Supplementary Note: Sequence changes in a nanobody modeled against a TetR family regulator from Azospirillum

The surface that the binder covers is mostly helical, with a short loop running through it, and it combines two kinds of chemistry: a dense group of acidic side chains, and aromatic and aliphatic side chains that offer nonpolar contact. The target is a TetR family transcriptional regulator from Azospirillum, and the sequence shown may be only one domain of it. The binder is a nanobody of 118 residues. Every structure described here, and every effect on binding, is a computed estimate that no experiment has yet tested.

Target sequence: MENSVRSERTRNAVLQAALTIIARDGPGRLTLDAIVKESGMSKGALLHHFRNKSAVLAALLAFQTEQFEEASRHFLAEHENALAYPQLAAQIDTLRQTLTRQRAIAFAVFAVVADNPDLLSSAREHSAGTVAKMKAEATDPDLALLRWAAARGLAVTELLGMCPLSQEDRDRLFDRLFDDDRWTGCQSSTL

Starting binder sequence: QVQLQESGGGLVQAGGSLRLSCAASGTLSSVNYMGWYRQAPGKEREFVATISRGGRTNYADSVKGRFTISRDNAKNTVYLQMNSLKPEDTAVYYCAVLRLSGGPKTYWGQGTQVTVSS

Co-folded model of the target and the binder:
Amino acid sequence: MENSVRSERTRNAVLQAALTIIARDGPGRLTLDAIVKESGMSKGALLHHFRNKSAVLAALLAFQTEQFEEASRHFLAEHENALAYPQLAAQIDTLRQTLTRQRAIAFAVFAVVADNPDLLSSAREHSAGTVAKMKAEATDPDLALLRWAAARGLAVTELLGMCPLSQEDRDRLFDRLFDDDRWTGCQSSTL
Amino acid sequence: QVQLQESGGGLVQAGGSLRLSCAASGTLSSVNYMGWYRQAPGKEREFVATISRGGRTNYADSVKGRFTISRDNAKNTVYLQMNSLKPEDTAVYYCAVLRLSGGPKTYWGQGTQVTVSS
């Protein structure tokens, strides 16, 4: 019990140091030596918990995934009964929050891509579960997936610094992606 | 900010009907969903019904077929027609609006008491 608490505290200190380096210096400056300097721990202590930079990046990806899932769960607890497609809405809102709340954590995901693309298979598996939930609730699953893909595109392009849209444009587009009434084309069906 | 004014609560016998109203005012251009929640003594607030600007409705299973939500977009007013009332429907009924612009935010009315006697 005490060893597992001490081990978790050390692990969290490493992750916090890594996030601080990314936020201050950019993801290209993340190294084990930089983490040692930032955290004040010995390199031996760091290597006891994380064999290499890829292990730190894997833990940061897991942390980002948990933060995203927690935000999504919070949204659902508050809003799910009021909305036609609550799983989709939770994804769109959480993606919007990524743009406004913690760019350093989101940007750490792109550092994973640059360093060790094999770590992305875990992220794909988590995304598959989310996709299944969105499809199950939707009357038009392809439309739900298009709305979701558009929200991800807005988020990713902004995080890469490649989005030519203004903040006002992005806000308006997220509002539209979120509004179910803008996406239902069916009036009545003739059999 | 959005301000909500509820009316129409009261005492009614089982099997009776009531109609609740809620008028919204303030910054309304981004109000997409309006609805009703209720809270019985000692219980958590629970969802009753919502309606979107476009008229899409959603109901809790416990009220389907008995309650009808409607909306007058010109007046920014939502109504809840409650028929075939049961003692279990006794609660404080809260109007709620969901504003989507800049991220979803719910605004609450002060509530109106509905009491269904046997």

Numbering is sequential along each chain, so binder positions do not follow an antibody scheme. On the target, the acidic group includes Asp175, Asp179, Asp180 and Asp181, while Phe75, Leu83 and Phe178 supply much of the nonpolar surface. In the starting model, CDR1 of the binder places Tyr33 against Leu83 and hydrogen-bonds it to Asp180, and Asn32 hydrogen-bonds to Asp179. CDR2 lies over Asp181 and the Asn81-Ala82 stretch, with framework Phe47 against Asn81. CDR3 reaches Phe75, His79, Leu83, Asp93, Asp175 and Phe178. Each design below is compared with the running best, which at the outset is the starting sequence.

The first design carries two CDR3 changes, Leu100Lys and Pro104Asn. Leu100 rests on the target's Phe178, and Pro104 touches Phe75, His79 and Asp93. When the two changes are modeled together, the complex with the target is predicted to be strongly destabilized, and the running best is kept. Lys100 still touches Phe178, adds Asp175 and makes a backbone hydrogen bond to Arg96, but Asn104 now meets only Gln97. Backbone hydrogen bonds from Arg53 to Asp181 and from Gly102 to Asp175 disappear. A likely reason is that polar side chains replace nonpolar ones beside aromatic residues, though the two changes are not separated.

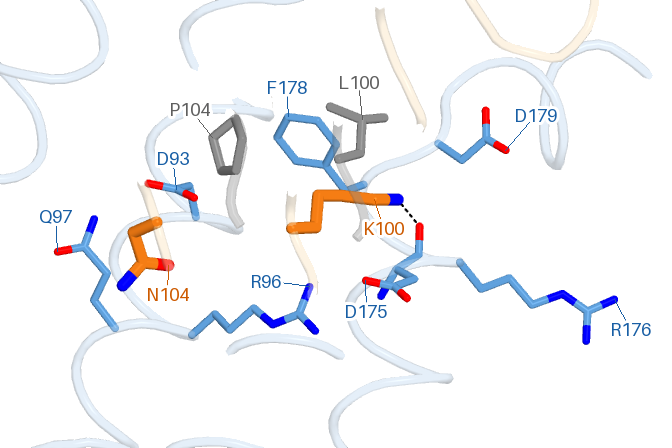
Close-up of Leu100Lys and Pro104Asn, with the old side chains gray, the new ones orange, and the target's Asp93, Arg96, Gln97, Asp175, Arg176, Phe178 and Asp179 blue. Only one of the repeated predictions is pictured each time, with dashes for its possible hydrogen bonds; the text follows the consensus of the predictions, so the two can differ.

The next design combines Thr50Val in CDR2 with Ser101Gln and Gly102Arg in CDR3. Thr50 touches Ala82 and hydrogen-bonds to its backbone, Ser101 makes slight contact with Asp175, and the backbone of Gly102 hydrogen-bonds to Asp175. All told, the triple variant is predicted to bind the target about as well as before, and the running best is unchanged. Val50 keeps its contact with Ala82 without the hydrogen bond, Gln101 still only grazes Asp175, and Arg102 retains the backbone hydrogen bond. Valine is close to threonine in size, which may be why the substitution is tolerated, unless a companion change masks a cost.

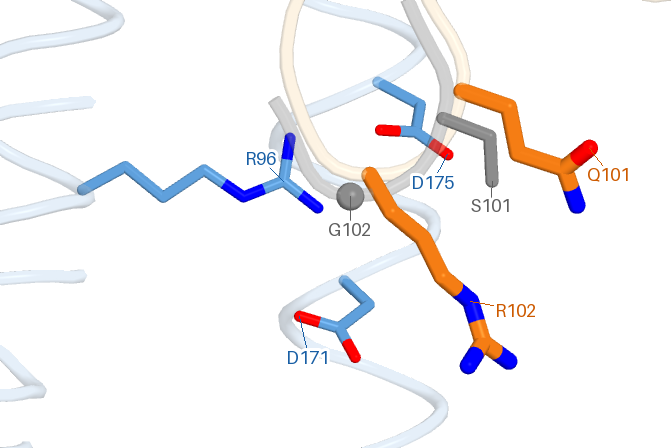
Close-up of Gly102Arg and Ser101Gln, with the target's Arg96, Asp171 and Asp175.

Tyr33Phe in CDR1 is next paired with Gly103Thr in CDR3. Tyr33 lies against Leu83 and hydrogen-bonds to Asp180, while Gly103 has slight contact with Asp93 and Arg96. This variant is predicted to engage the target far less strongly than the running best does, so neither change is carried forward. The model is too uncertain to assign new contacts at either position. Phenylalanine lacks the tyrosine hydroxyl and so cannot replace the side-chain hydrogen bond to Asp180, a plausible part of the loss.

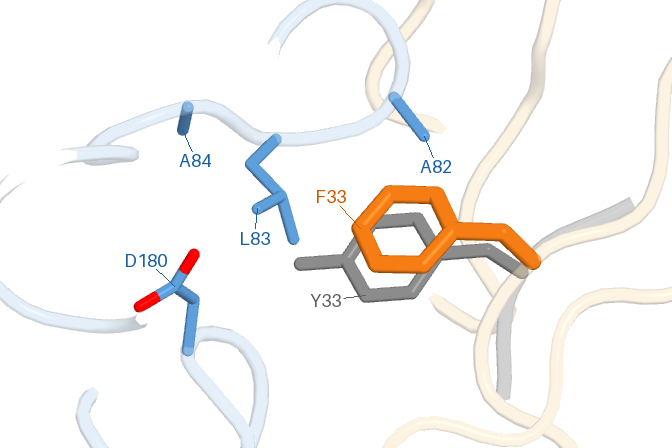
Close-up of Tyr33Phe, with the target's Ala82, Leu83, Ala84 and Asp180.

Three neighboring CDR3 changes make up the following design: Ser101Lys, Gly103Asp and Pro104Arg. Ser101 and Gly103 make only slight contacts, with Asp175 and with Asp93 and Arg96 respectively, whereas Pro104 sits against Phe75, His79 and Asp93. The predicted outcome for engagement of the target is a loss, and the running best stands. The binder shifts on the surface. Lys101 forms a salt bridge with Asp175 but lies near the like-charged Arg96; Arg104 pairs with Asp93 and hydrogen-bonds to Gln97; Asp103 has no stable partner. The new charge pairs may not repay the nonpolar contact with Phe75 that proline provided.

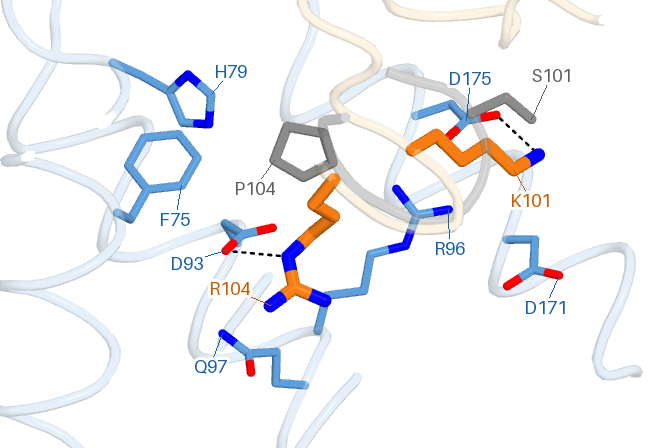
Close-up of Pro104Arg and Ser101Lys, with the target's Phe75, His79, Asp93, Arg96, Gln97, Asp171 and Asp175.

Another design joins Ser52Thr in CDR2 to Gly102Ser and Gly103Arg in CDR3. Ser52 hydrogen-bonds to Asp181, Gly102 uses its backbone to hydrogen-bond to Asp175, and Gly103 lightly touches Asp93 and Arg96. In this model, the combination appears to leave the binder much worse at binding the target, and it is set aside. No new contacts can be read with confidence. Arginine at position 103 would bring a positive charge toward Arg96, which may contribute, but the three changes cannot be told apart here.

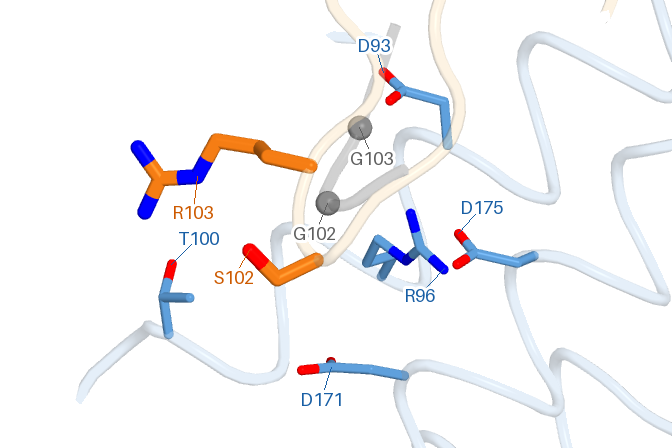
Close-up of Gly102Ser and Gly103Arg, with the target's Asp93, Arg96, Thr100, Asp171 and Asp175.

Tyr33Phe returns in the next design, this time with Gly102Tyr. The old residues are the tyrosine that contacts Leu83 and Asp180 and the glycine whose backbone hydrogen-bonds to Asp175. When the pair is modeled, the complex is predicted to be strongly destabilized, leaving the running best in place. Again the placement is too uncertain to describe contacts. The missing hydroxyl at position 33 is a reasonable suspect, as is the bulk of tyrosine where glycine had been.

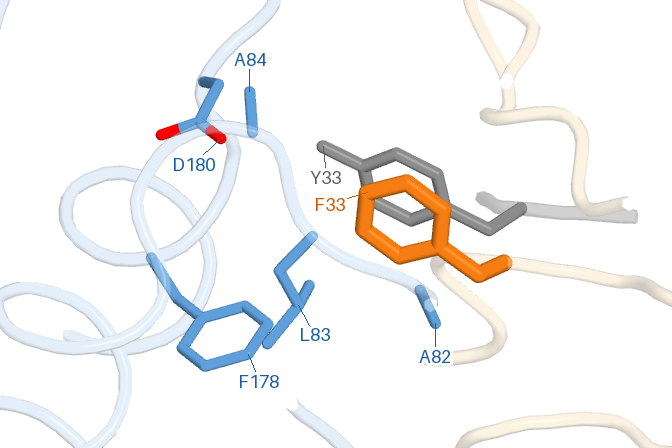
Close-up of Tyr33Phe, with the target's Ala82, Leu83, Ala84, Phe178 and Asp180.

Ser101Arg and Gly102Ala follow, both in CDR3. Ser101 only grazes Asp175, and Gly102 hydrogen-bonds to that same aspartate through its backbone. All told, this variant is predicted to bind the target more weakly, and the running best remains. Yet Arg101 gains a salt bridge with Asp175, and Ala102 keeps the backbone hydrogen bond. The contacts do not explain the loss; they show only that an added charge pair is no guarantee of a better prediction.

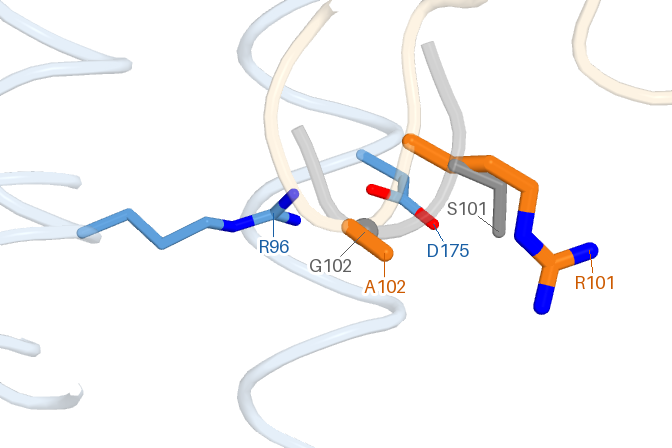
Close-up of Gly102Ala and Ser101Arg, with the target's Arg96 and Asp175.

Arg56Lys in CDR2 comes next, together with Ser101Met in CDR3. Arg56 forms a salt bridge with Asp181 and a hydrogen bond to Thr184, and Ser101 has its slight contact with Asp175. The variant is predicted to engage the target about as strongly as the running best does, which is therefore retained. Lys56 loses the salt bridge and only brushes Ala84, Tyr85 and Thr184, while Met101 makes fuller contact with Asp175. The salt bridge may be worth little, or the methionine contact may offset its loss.

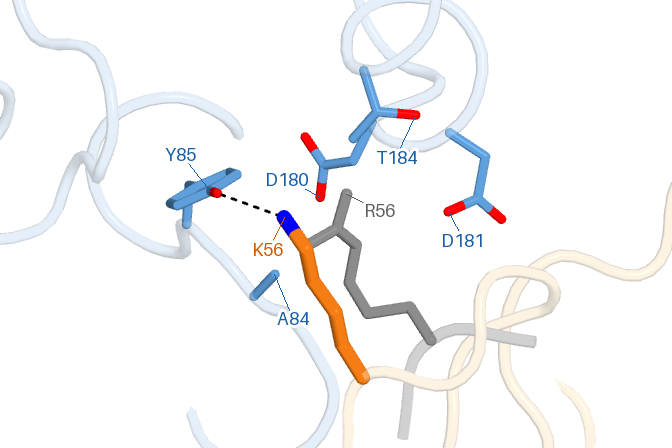
Close-up of Arg56Lys, with the target's Ala84, Tyr85, Asp180, Asp181 and Thr184.

The following design has Leu28Ile in CDR1 and Ser52Thr in CDR2. Leu28 has no stable contact with the target, and Ser52 hydrogen-bonds to Asp181. The predicted outcome for engagement is essentially no change, and neither substitution is adopted. Thr52 keeps the hydrogen bond to Asp181, Ile28 remains without a partner, and Thr50 loses its hydrogen bond to the backbone of Ala82. Threonine retains the hydroxyl of serine, which probably explains why position 52 accepts it.

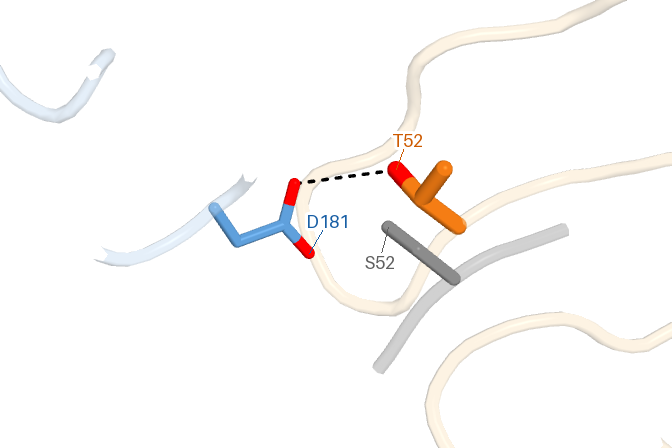
Close-up of Ser52Thr, with the target's Asp181.

Tyr33Arg, Ser52Leu and Ser101Gly are then combined. They replace the tyrosine at Leu83 and Asp180, the serine hydrogen-bonded to Asp181, and the serine that grazes Asp175. In this model, the three changes appear to leave the binder much worse at binding the target, and the running best is untouched. No contacts are resolved well enough to report. Leucine cannot form the side-chain hydrogen bond that serine makes to Asp181, one likely contributor among several.

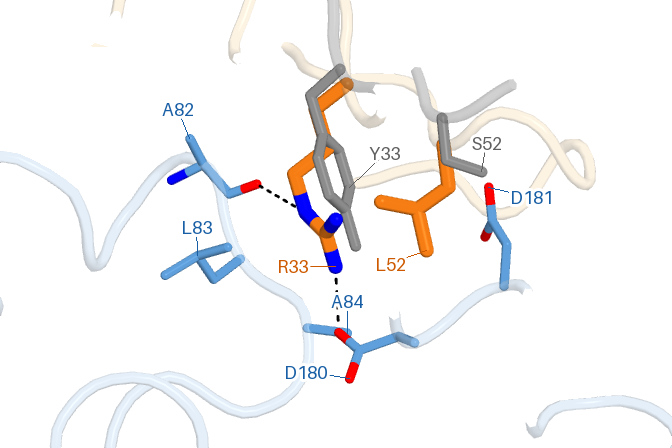
Close-up of Tyr33Arg and Ser52Leu, with the target's Ala82, Leu83, Ala84, Asp180 and Asp181.

The next design changes Tyr33 to methionine and Leu100 to lysine. Tyr33 contacts Leu83 and hydrogen-bonds to Asp180; Leu100 covers Phe178. When Tyr33Met and Leu100Lys are modeled together, the complex is predicted to be strongly destabilized, so both are dropped. The new side chains cannot be placed reliably. Methionine is nonpolar but has neither the aromatic ring nor the hydroxyl of tyrosine, which may matter here alongside the charge introduced at position 100.

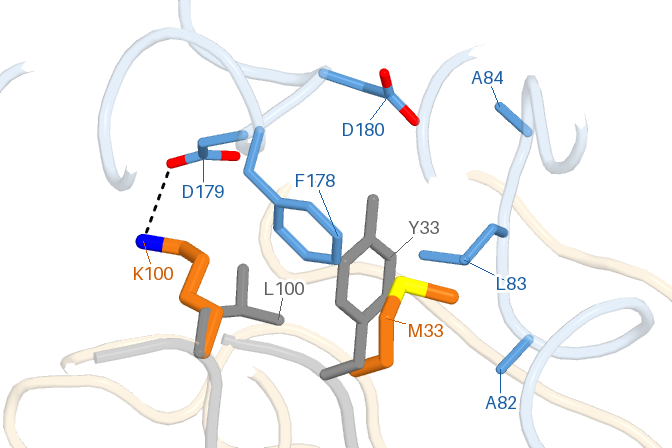
Close-up of Leu100Lys and Tyr33Met, with the target's Ala82, Leu83, Ala84, Phe178, Asp179 and Asp180.

Leu28Ile appears again, now with Arg56Ile. Leu28 touches nothing stably, while Arg56 holds its salt bridge with Asp181 and hydrogen bond to Thr184. All told, the variant is predicted to bind the target more strongly, and both changes enter the running best. Ile56 lies against Asp180 and Thr184, and Phe47 gains contact with Ala82. Because Leu28Ile made no difference alongside Ser52Thr, the gain probably rests mainly with position 56, where an uncharged side chain may cost less to bury than arginine.

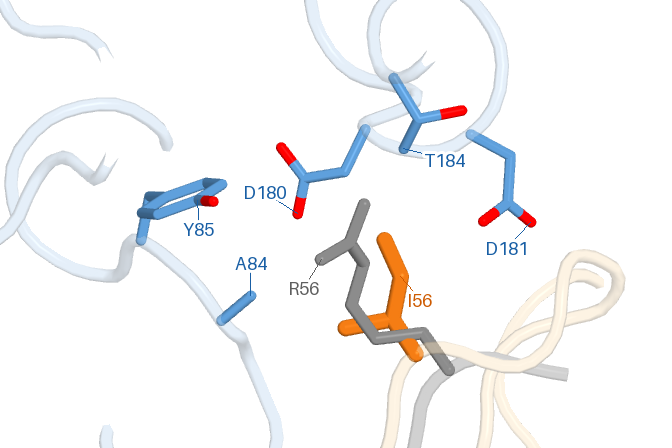
Close-up of Arg56Ile, with the target's Ala84, Tyr85, Asp180, Asp181 and Thr184.

To this background the next design adds Ser29Gly in CDR1 and Leu98Ile and Leu100Val in CDR3. Ser29 has no stable contact, Leu98 lightly touches His79 and Leu83, and Leu100 rests on Phe178. The variant is predicted to engage the target more strongly than the running best does, and all three changes are kept. Val100 stays against Phe178, Ile98 shifts to a light contact with Ala82, and the binder's Val31 now meets Asp179. These modest differences do not show which change is responsible.

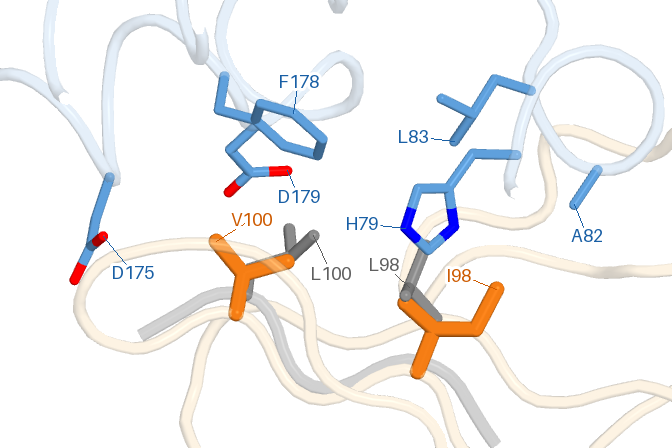
Close-up of Leu100Val and Leu98Ile, with the target's His79, Ala82, Leu83, Asp175, Phe178 and Asp179.

Two CDR2 changes come next, Gly55Ser and Ile56Thr. Gly55 barely meets Asp181, and Ile56 contacts Asp180, Asp181 and Thr184. The predicted outcome for engagement of the target is a loss, and the running best keeps its glycine and isoleucine. Thr56 gains a hydrogen bond to Asp181, but Ser55 has no stable contact and the backbone hydrogen bond from Arg53 to Asp181 is lost. Threonine is smaller and more polar than isoleucine, so reduced nonpolar contact is a plausible cause.

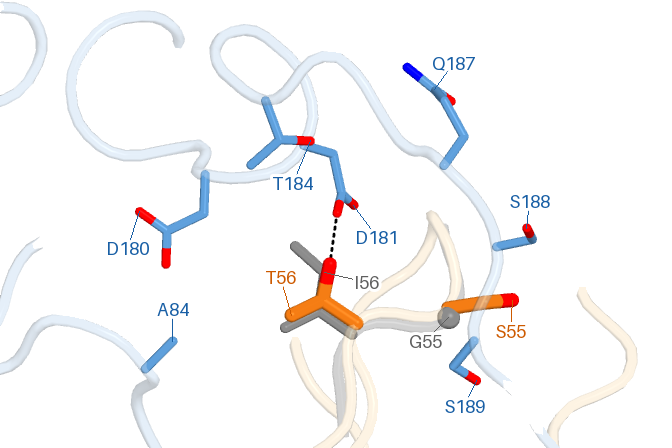
Close-up of Ile56Thr and Gly55Ser, with the target's Ala84, Asp180, Asp181, Thr184, Gln187, Ser188 and Ser189.

Ser101Lys and Pro104Val are then introduced together in CDR3. Ser101 has only slight contact with Asp175, whereas Pro104 touches Phe75, His79, Asp93 and Phe178. In this model, the pair appears to leave the binder better at binding the target, and both changes join the running best. Val104 keeps Phe75, His79 and Phe178 while giving up Asp93, Lys101 lightly touches Arg96 and Asp175, and Val100 gains contact with Asp175. A nonpolar side chain suits the two phenylalanines, but the contribution of Lys101 is not isolated.

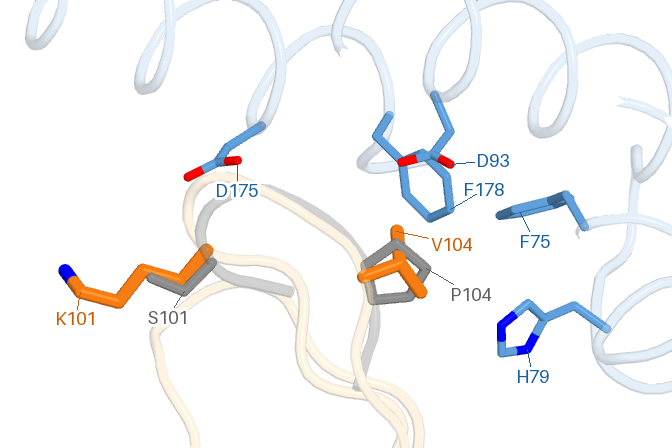
Close-up of Pro104Val and Ser101Lys, with the target's Phe75, His79, Asp93, Asp175 and Phe178.

The following design pairs Gly54Arg in CDR2 with Val100Ile in CDR3. Gly54 makes a backbone hydrogen bond to Asp181, and Val100 contacts Asp175 and Phe178. When both are modeled, the complex with the target is predicted to be destabilized, and the running best is retained. Arg54 preserves the backbone hydrogen bond and adds side-chain contact with Asp181, while Ile100 keeps Phe178 but exchanges Asp175 for Asp179. Val31 and Ile56 each lose an aspartate contact. Isoleucine is larger than valine and may fit less well, though arginine could equally be at fault.

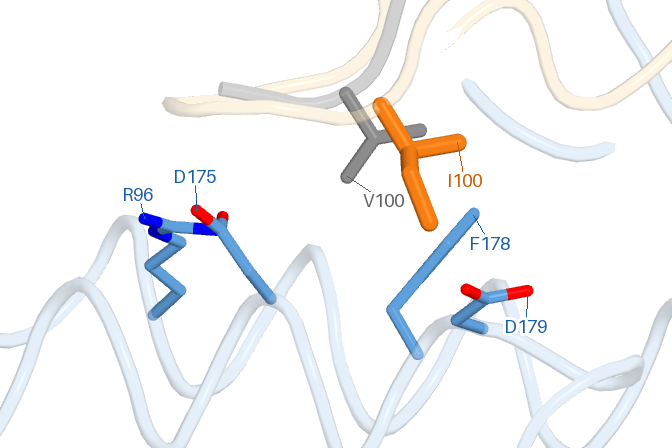
Close-up of Val100Ile, with the target's Arg96, Asp175, Phe178 and Asp179.

Thr50Phe, Ser52His and Gly103Arg form one more design. Thr50 touches Ala82 and hydrogen-bonds to its backbone, Ser52 hydrogen-bonds to Asp181, and Gly103 lightly meets Asp93, Arg96 and Asp175. All told, the variant is predicted to bind the target much more weakly, and none of its changes is retained. The model gives no dependable contacts for the new residues. Phenylalanine and histidine are both much larger than the residues they replace, so crowding in CDR2 is a possible cause.

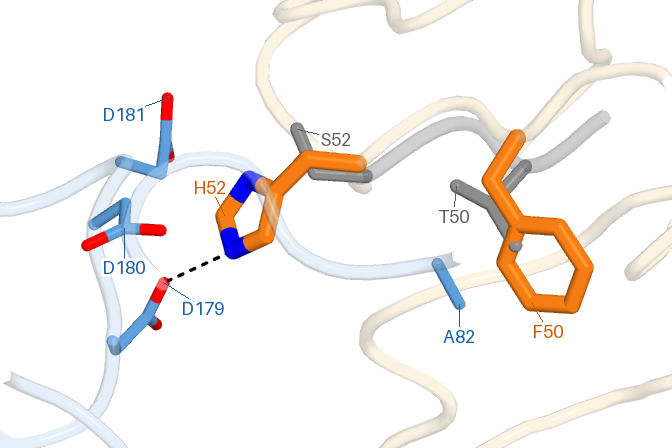
Close-up of Ser52His and Thr50Phe, with the target's Ala82, Asp179, Asp180 and Asp181.

The series ends here, and the overall best is the running best reached with Ser101Lys and Pro104Val. It differs from the start by Leu28Ile, Ser29Gly, Arg56Ile, Leu98Ile, Leu100Val, Ser101Lys and Pro104Val, and is predicted to bind far more strongly than the starting sequence.

Final binder sequence: QVQLQESGGGLVQAGGSLRLSCAASGTIGSVNYMGWYRQAPGKEREFVATISRGGITNYADSVKGRFTISRDNAKNTVYLQMNSLKPEDTAVYYCAVIRVKGGVKTYWGQGTQVTVSS

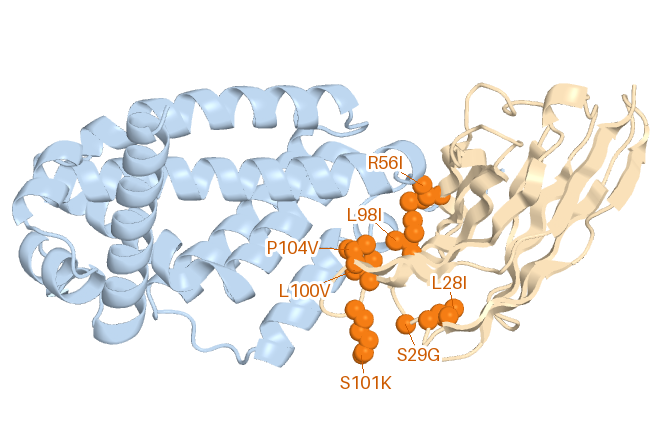
The whole final complex, with the target pale blue, the binder pale orange, and the side chains that differ from the start shown as orange spheres.

Taken together, the predictions favor a binder that sets nonpolar side chains against the target's phenylalanines and small hydrogen-bonding residues against its aspartates. At position 104, facing Phe75, His79 and Phe178, valine belongs to an improved design, while asparagine and arginine occur only in weaker ones. At position 100, beside Phe178, valine is favored; lysine appears in two much weaker designs, and isoleucine in a weaker one. Position 56, near Asp180 and Asp181, favors isoleucine over arginine, with lysine about equal to arginine and threonine apparently worse than isoleucine.

Tyr33 is best left alone. Phenylalanine, arginine and methionine all accompany large predicted losses, consistent with a need for both its contact with Leu83 and its hydrogen bond to Asp180, although every one of those designs carried other changes. Position 52 calls for a small hydroxyl side chain facing Asp181: threonine is tolerated in one pairing, while leucine and histidine appear only in much weaker designs. Position 50 accepts valine against Ala82, but phenylalanine coincides with a large loss. Gly54 and Gly102 contribute backbone hydrogen bonds to Asp181 and Asp175, and keeping them as glycine is the cautious choice, even though arginine at 102 was tolerated once. Every substitution of Gly103 accompanies a loss, never in isolation.

The main thing to avoid is adding charge simply because the target is acidic. New salt bridges to Asp93 or Asp175 accompany predicted losses, and giving up the one to Asp181 accompanies a gain. Lysine at position 101 shows how much context matters, since it appears in both a weaker design and a stronger one.